Q: How can a nanobody grip a site made largely of strands, where small nonpolar patches lie among charged and polar side chains? The target is a DUF7480 domain-containing protein from Enterobacterales.

Target sequence: MRKYLLAAAVFLLAGCPGPGDRMVPRQSADVVTKGHSVCVVSPLGSEERITAVQINEEQGNALHKTFDDAPVYVARGDCLPVFGFTFSPGKKYSVAYDVKSDSYSSHLVTTEFSTAENASGVISIQPLN

Starting nanobody: EVQLVESGGGLVQPGGSLRLSCAASGFNFGMSFMSWVRQAPGKGLEWVAVIGGENFLSHYVDSVKGRFTISRDNAKKSLYLQMNSLRAEDTAVYYCARVDFRHTDEYDDGNFVRGQGTLVTVSS

Backbone model:
Amino acid sequence: MRKYLLAAAVFLLAGCPGPGDRMVPRQSADVVTKGHSVCVVSPLGSEERITAVQINEEQGNALHKTFDDAPVYVARGDCLPVFGFTFSPGKKYSVAYDVKSDSYSSHLVTTEFSTAENASGVISIQPLN
Amino acid sequence: EVQLVESGGGLVQPGGSLRLSCAASGFNFGMSFMSWVRQAPGKGLEWVAVIGGENFLSHYVDSVKGRFTISRDNAKKSLYLQMNSLRAEDTAVYYCARVDFRHTDEYDDGNFVRGQGTLVTVSS
């Protein structure tokens, strides 16, 4: 294959923004139930740590907490801390964590979800939509 | 009805400073993440800064770190951008926007609620 054809393909790929480009530096987190509690599943790498959290319940309680002096490391797959916040059934929530690392710019870890009650009266997670 | 009104733009020399303001109404401002985005002539939208509630969880695009500061006053339902050490490449229309985390995998012009913008021109 001729060299200029490879270079042309590289230029075309490098010049096009892809679908789903983000306006805000963030990473989505999965949310599940563990027992009767809500678990925001950590996507953190080993050098990453949280330094702040914001939890908002639509038309309800809120938690805003910073801990830059005491950052928290959470292994991937473990539950991110909610610092005593209580989730209720039948509500909509927005959760965001500030994530820092030593190697690159900080970003947000975010999730949005609604809650319901299953047939046993236990809280369950529903994605928004 | 959501309304966002930007102000404070103008003509400034390189190395100068400007402070942008945004007045918000029609939504729970204190619950919302807020951002500044900009559009240079002939270019697409570029995210500049974001802030969470109560003046924390702020983030900046690398090109403005150390020069720009995002802040908010929830009592006044106002968002601010302090821009220092301005450069020619900062020339753009600046927009105040409410961040929507519900559909994070795509650019959504229909849900990108923003004001009319305020023009910042950095020129000798």

A: It has to cover nonpolar surface without leaving buried polar groups unpaired. Every structure and binding effect here is computed rather than measured. Each variant is compared with the template, the best design so far, and numbering runs sequentially along each chain, not by an antibody scheme.

Q: What does G52A do in CDR2?

A: Predicted binding is stronger, and this becomes the template. Glycine only grazes target Q54, while alanine also brushes A96. The pose shifts, and binder N28 and E54 gain hydrogen bonds to target E58 and N56, respectively. The methyl group may act more by settling the loop than by direct contact.

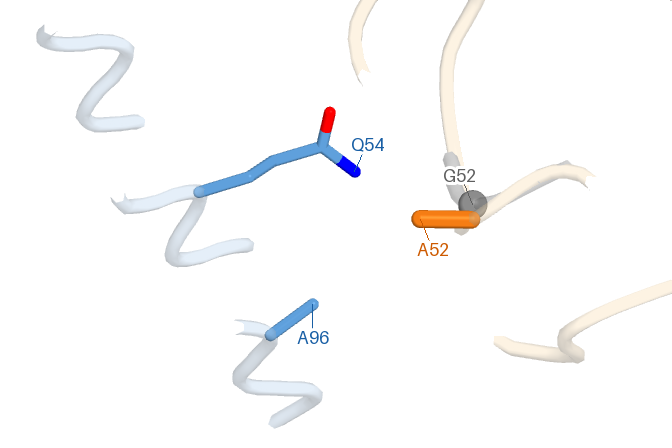
G52A near target Q54 and A96, with the old binder overlaid on the new pose, the old side chain gray, the new orange and target residues blue. Each close-up shows one of several predicted models, with close polar atoms joined by dashes; the text goes by what most predictions agree on, which may be fewer bonds.

Q: What about N28D/V99E, in CDR1 and CDR3?

A: The pair strengthens predicted binding, so both changes are kept. Binder position 28 trades its hydrogen bond to target E58 for a like-charge approach, and position 99 gives up packing against target R26 for a faint touch on V24. Other CDR3 contacts rearrange. These contacts do not explain the gain, and neither change can be credited alone.

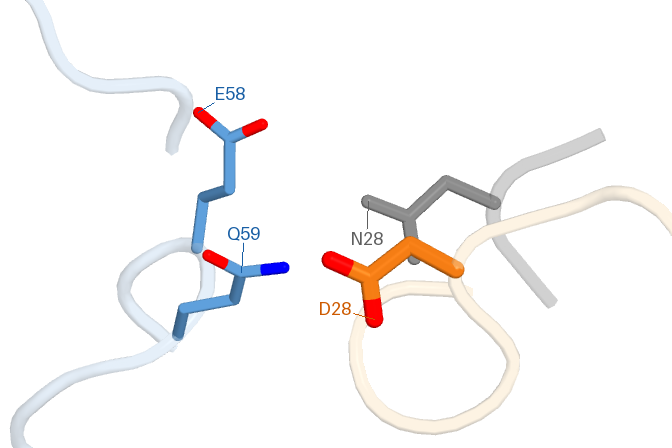
N28D beside target E58 and Q59.

Q: And D105S in CDR3?

A: Predicted binding is weaker, so D105 stays. The aspartate skims target R26 and S28, whereas serine has no lasting contact. In the shifted pose, binder W47 and V50 come away from target V24, which suggests an indirect cost.

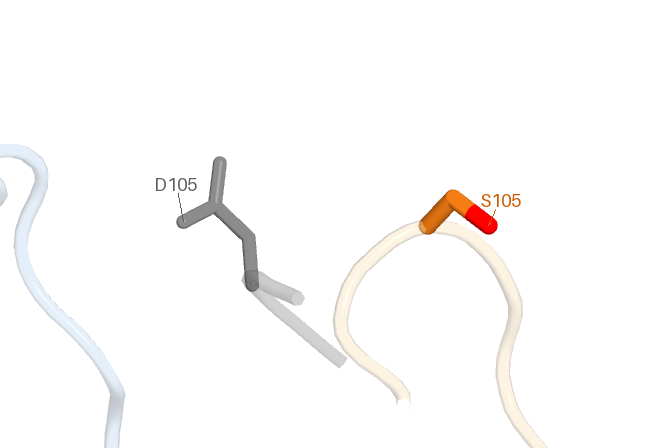
D105S, with the old binder overlaid on the new pose and no target residue near enough to draw.

Q: How does F33T in CDR1 fare?

A: It gives stronger predicted binding and joins the template. Phenylalanine lies against target A96 and T110; threonine instead meets target R26 and hydrogen-bonds to E112. A small hydroxyl-bearing side chain plausibly suits these charged neighbours better. The pose also moves, letting binder D28 form a salt bridge with target K92 and binder M31 reach target L128.

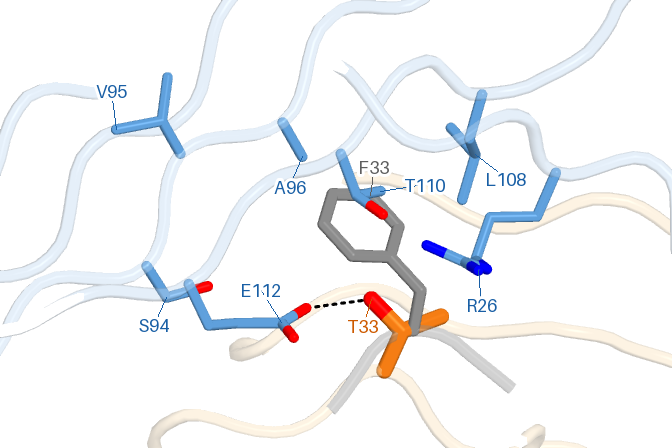
F33T among target R26, A96, T110 and E112.

Q: What happens with T33W/E54A, across CDR1 and CDR2?

A: Predicted binding is far weaker, and neither change is kept. Tryptophan covers target A96, L108 and T110 but lacks threonine's hydrogen bond to E112. Alanine still touches target Q54 and H64, but loses N56 and the hydrogen bond to H64. The pose shifts, breaking the salt bridge to target K92. Bulk at binder position 33 may again be unfavourable, though E54A could share the blame.

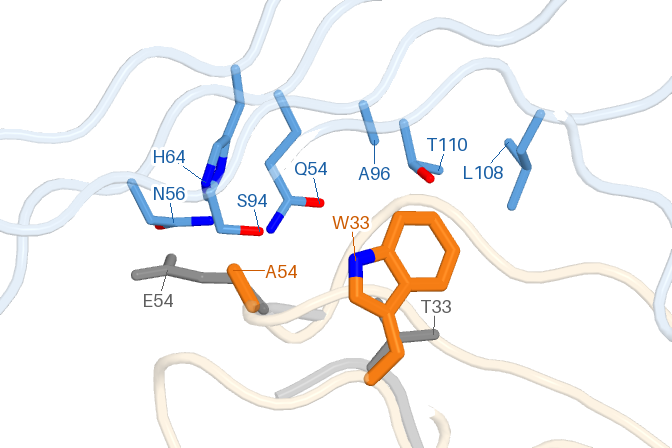
T33W/E54A near target Q54, H64, A96, L108 and T110, with the old binder overlaid on the new pose.

Q: What does T104S do in CDR3?

A: Predicted binding is about the same, and the template stands. Threonine just reaches target R22, while serine has no steady partner. Although the pose shifts, the missing methyl group seems to matter little.

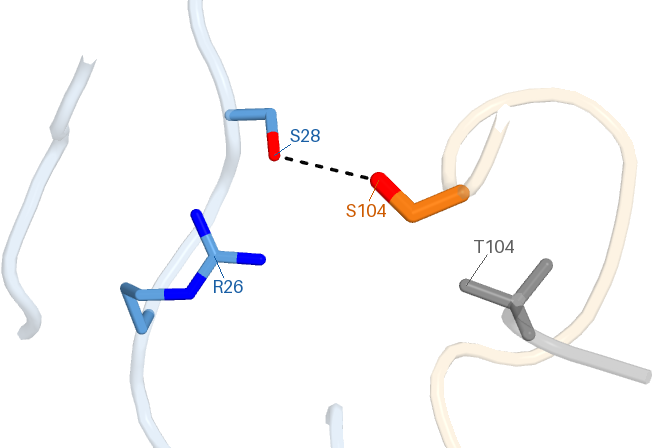
T104S near target R26 and S28, with the old binder overlaid on the new pose.

Q: And L57F in CDR2?

A: This weakens predicted binding, so leucine remains. It already rests against target Q54, A96, Y97, D98 and L108. Phenylalanine adds target A52 and V53, but binder F112 loses target M23. Touching more residues need not mean fitting better, and the rigid ring may suit this spot less well than a branched chain.

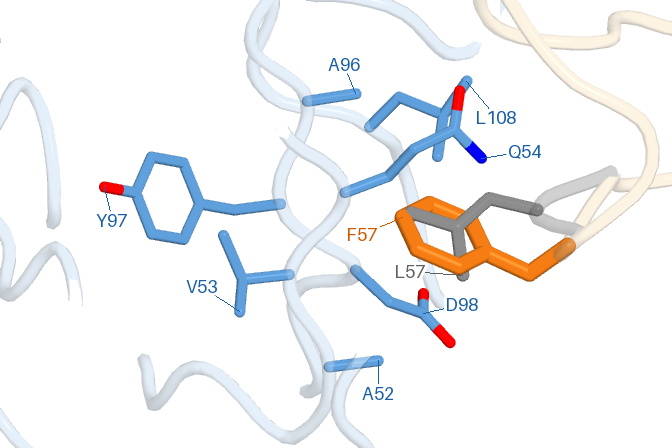
L57F among target A52, V53, Q54, A96, Y97, D98 and L108.

Q: What comes of M31N in CDR1?

A: Predicted binding is much weaker, and M31 stays. Methionine nestles among target E58, K92, Y93, S94 and L128, with a backbone hydrogen bond to S94. The variant cannot be placed reliably, so its contacts are unknown. A short, polar amide is probably a poor substitute for that nonpolar packing.

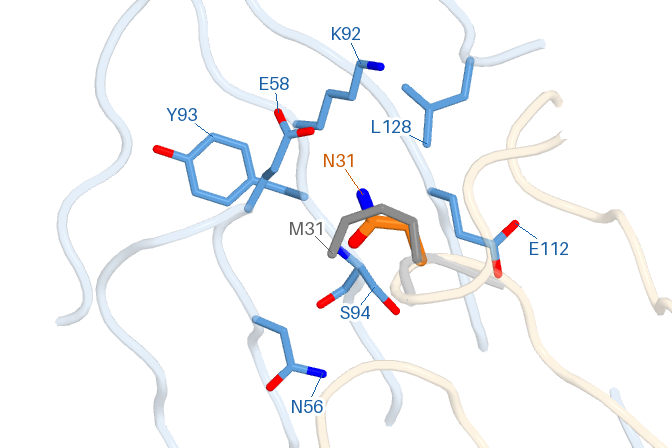
M31N overlaid on the earlier design's pose, near target E58, K92, Y93, S94 and L128.

Q: How about F56T in CDR2?

A: The result is weaker predicted binding, so F56 is retained. Its ring spans target Q54, H64, K65 and T66, while threonine offers only a hydrogen bond to Q54. The pose moves, and binder E54 loses its packing with target H64. The new bond apparently cannot replace the ring's broad coverage.

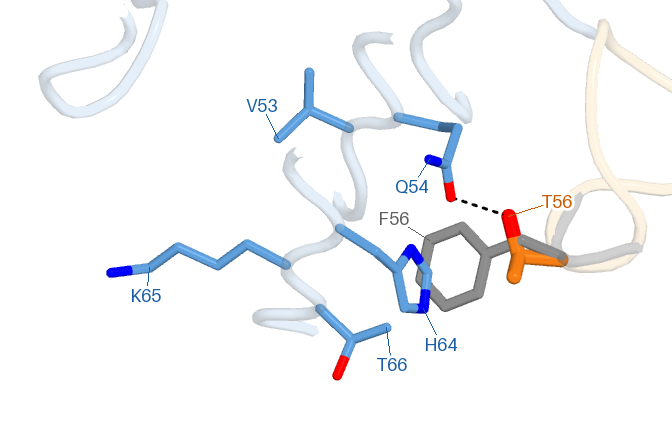
F56T beside target Q54, H64, K65 and T66.

Q: What does M31L do in CDR1?

A: It leaves predicted binding essentially unchanged, and the template keeps methionine. Leucine meets the same target residues and preserves the backbone hydrogen bond to S94, although binder L57 loses target Y97. Taken with M31N, this suggests that the position needs a sizeable hydrophobic side chain, with or without sulfur.

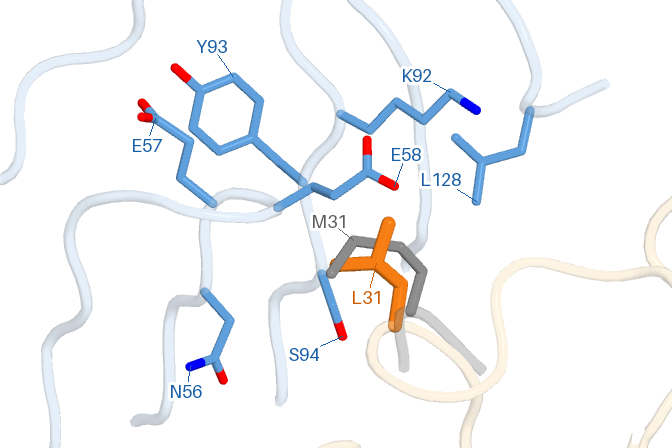
M31L among target E58, K92, Y93, S94 and L128.

Q: And E106D in CDR3?

A: Predicted binding hardly moves, so E106 stays. Neither acid makes a persistent contact with the target, which fits the indifference to a shorter side chain.

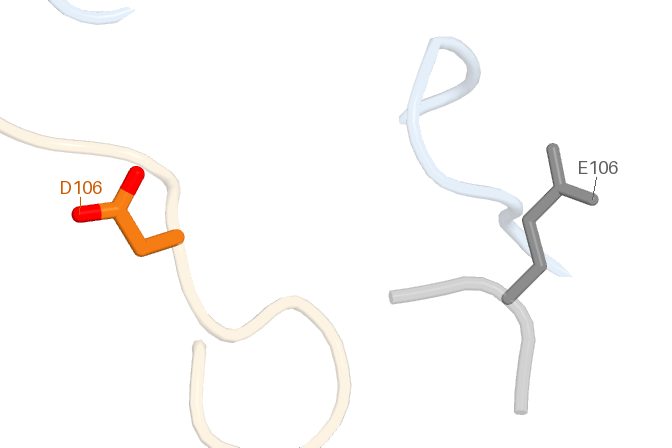
E106D, with the old binder overlaid on the new pose and no target residue near enough to draw.

Q: What about D109Y, in the same loop?

A: There is no clear difference in predicted binding, and the change is not adopted. Aspartate has no stable target partner, and tyrosine merely grazes target D21, probably burying too little of its ring to help.

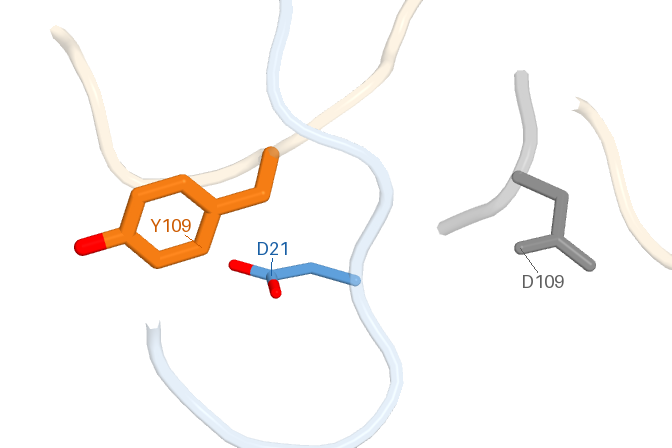
D109Y near target D21, with the old binder overlaid on the new pose.

Q: How does E99V/F101M in CDR3 compare?

A: Predicted binding is level with the template, which stays as it is. In the current pose, binder E99 lies against target V24 and forms a salt bridge with R26. Valine contacts both and makes a backbone hydrogen bond to R26. Methionine loses phenylalanine's light touch on target R26 and S28, while binder R98 gains a hydrogen bond to the backbone of target N129. Gains and losses may cancel, but the paired changes cannot be separated.

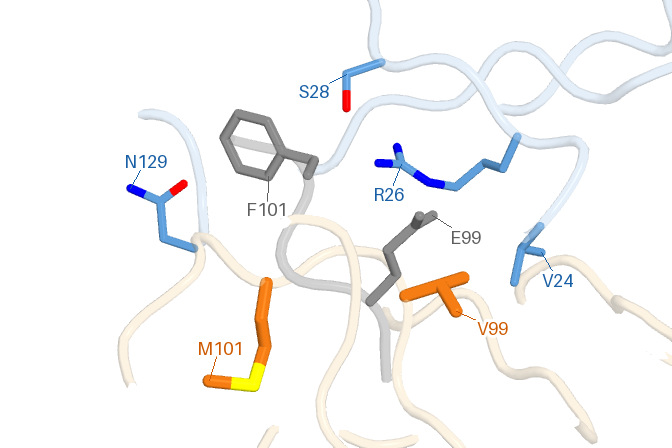
E99V/F101M near target V24, R26, S28 and N129.

Q: What happens with E106Q in CDR3?

A: Predicted binding stays much the same, and glutamate is kept. It has no regular contact, and glutamine only brushes target S28. Together with E106D, this suggests that neither charge nor exact length matters much here.

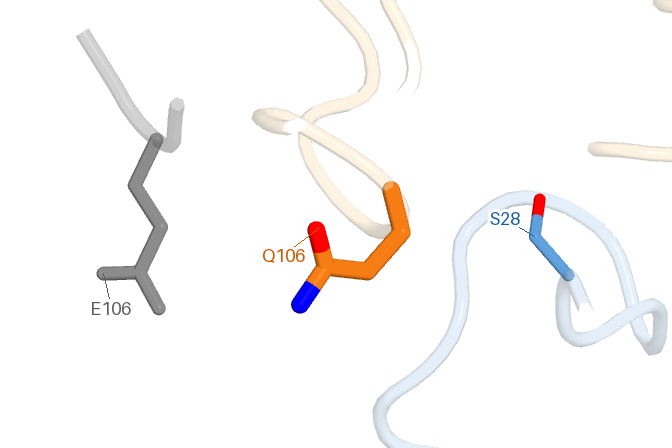
E106Q near target S28, with the old binder overlaid on the new pose.

Q: And G26L/G53V, in CDR1 and CDR2?

A: Together they make predicted binding weaker, so both glycines remain. Leucine loses glycine's faint contact with target N129. Valine presses against target N56 and S94, which glycine only skims. The pose shifts, and binder M31 loses target L128 and its backbone hydrogen bond to S94. Added bulk or reduced backbone freedom may displace the loops, but either change could be responsible.

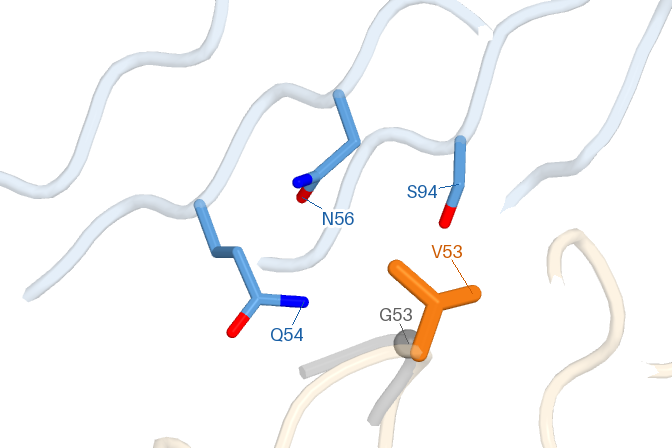
G53V beside target Q54, N56 and S94.

Q: Which design ranks best overall?

A: The one carrying N28D/F33T/G52A/V99E. Its predicted binding is far stronger than that of the starting nanobody, and its interface is modelled with confidence.

Its sequence is: EVQLVESGGGLVQPGGSLRLSCAASGFDFGMSTMSWVRQAPGKGLEWVAVIAGENFLSHYVDSVKGRFTISRDNAKKSLYLQMNSLRAEDTAVYYCAREDFRHTDEYDDGNFVRGQGTLVTVSS

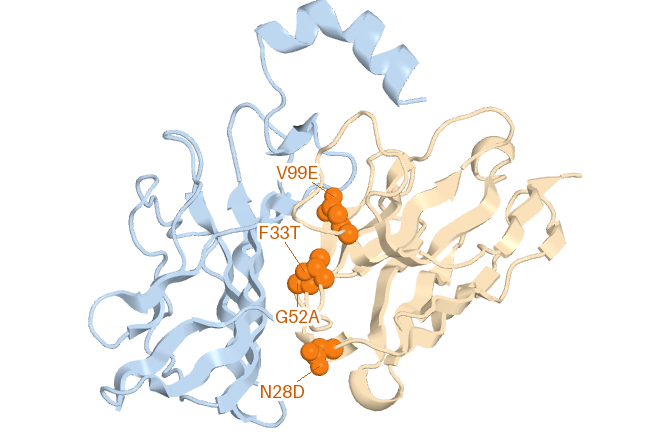
The final complex, with the target pale blue, the binder pale orange and side chains that differ from the start as orange spheres.

Q: What does this target want from a binder?

A: The predictions favour well-fitted nonpolar side chains with polar partners nearby. On the binder, that means methionine or leucine at 31, a broad ring such as phenylalanine at 56, and leucine at 57. Small side chains are favoured at 52, as alanine, and at 33, where threonine hydrogen-bonds to target E112.

Binder L45, W47, V50 and F112 cover the target's M23 to P25 loop, and binder H59 hydrogen-bonds to target D98, though none of these is varied. Binder D28, E54 and E99 pair with target K92, H64 and R26, respectively, but their individual worth is unresolved. Binder positions 104, 106 and 109 tolerate the changes tried.

The predictions argue against asparagine at 31, a large aromatic at 33, threonine at 56, phenylalanine at 57, serine at 105, and enlarging the glycines at 26 and 53 together.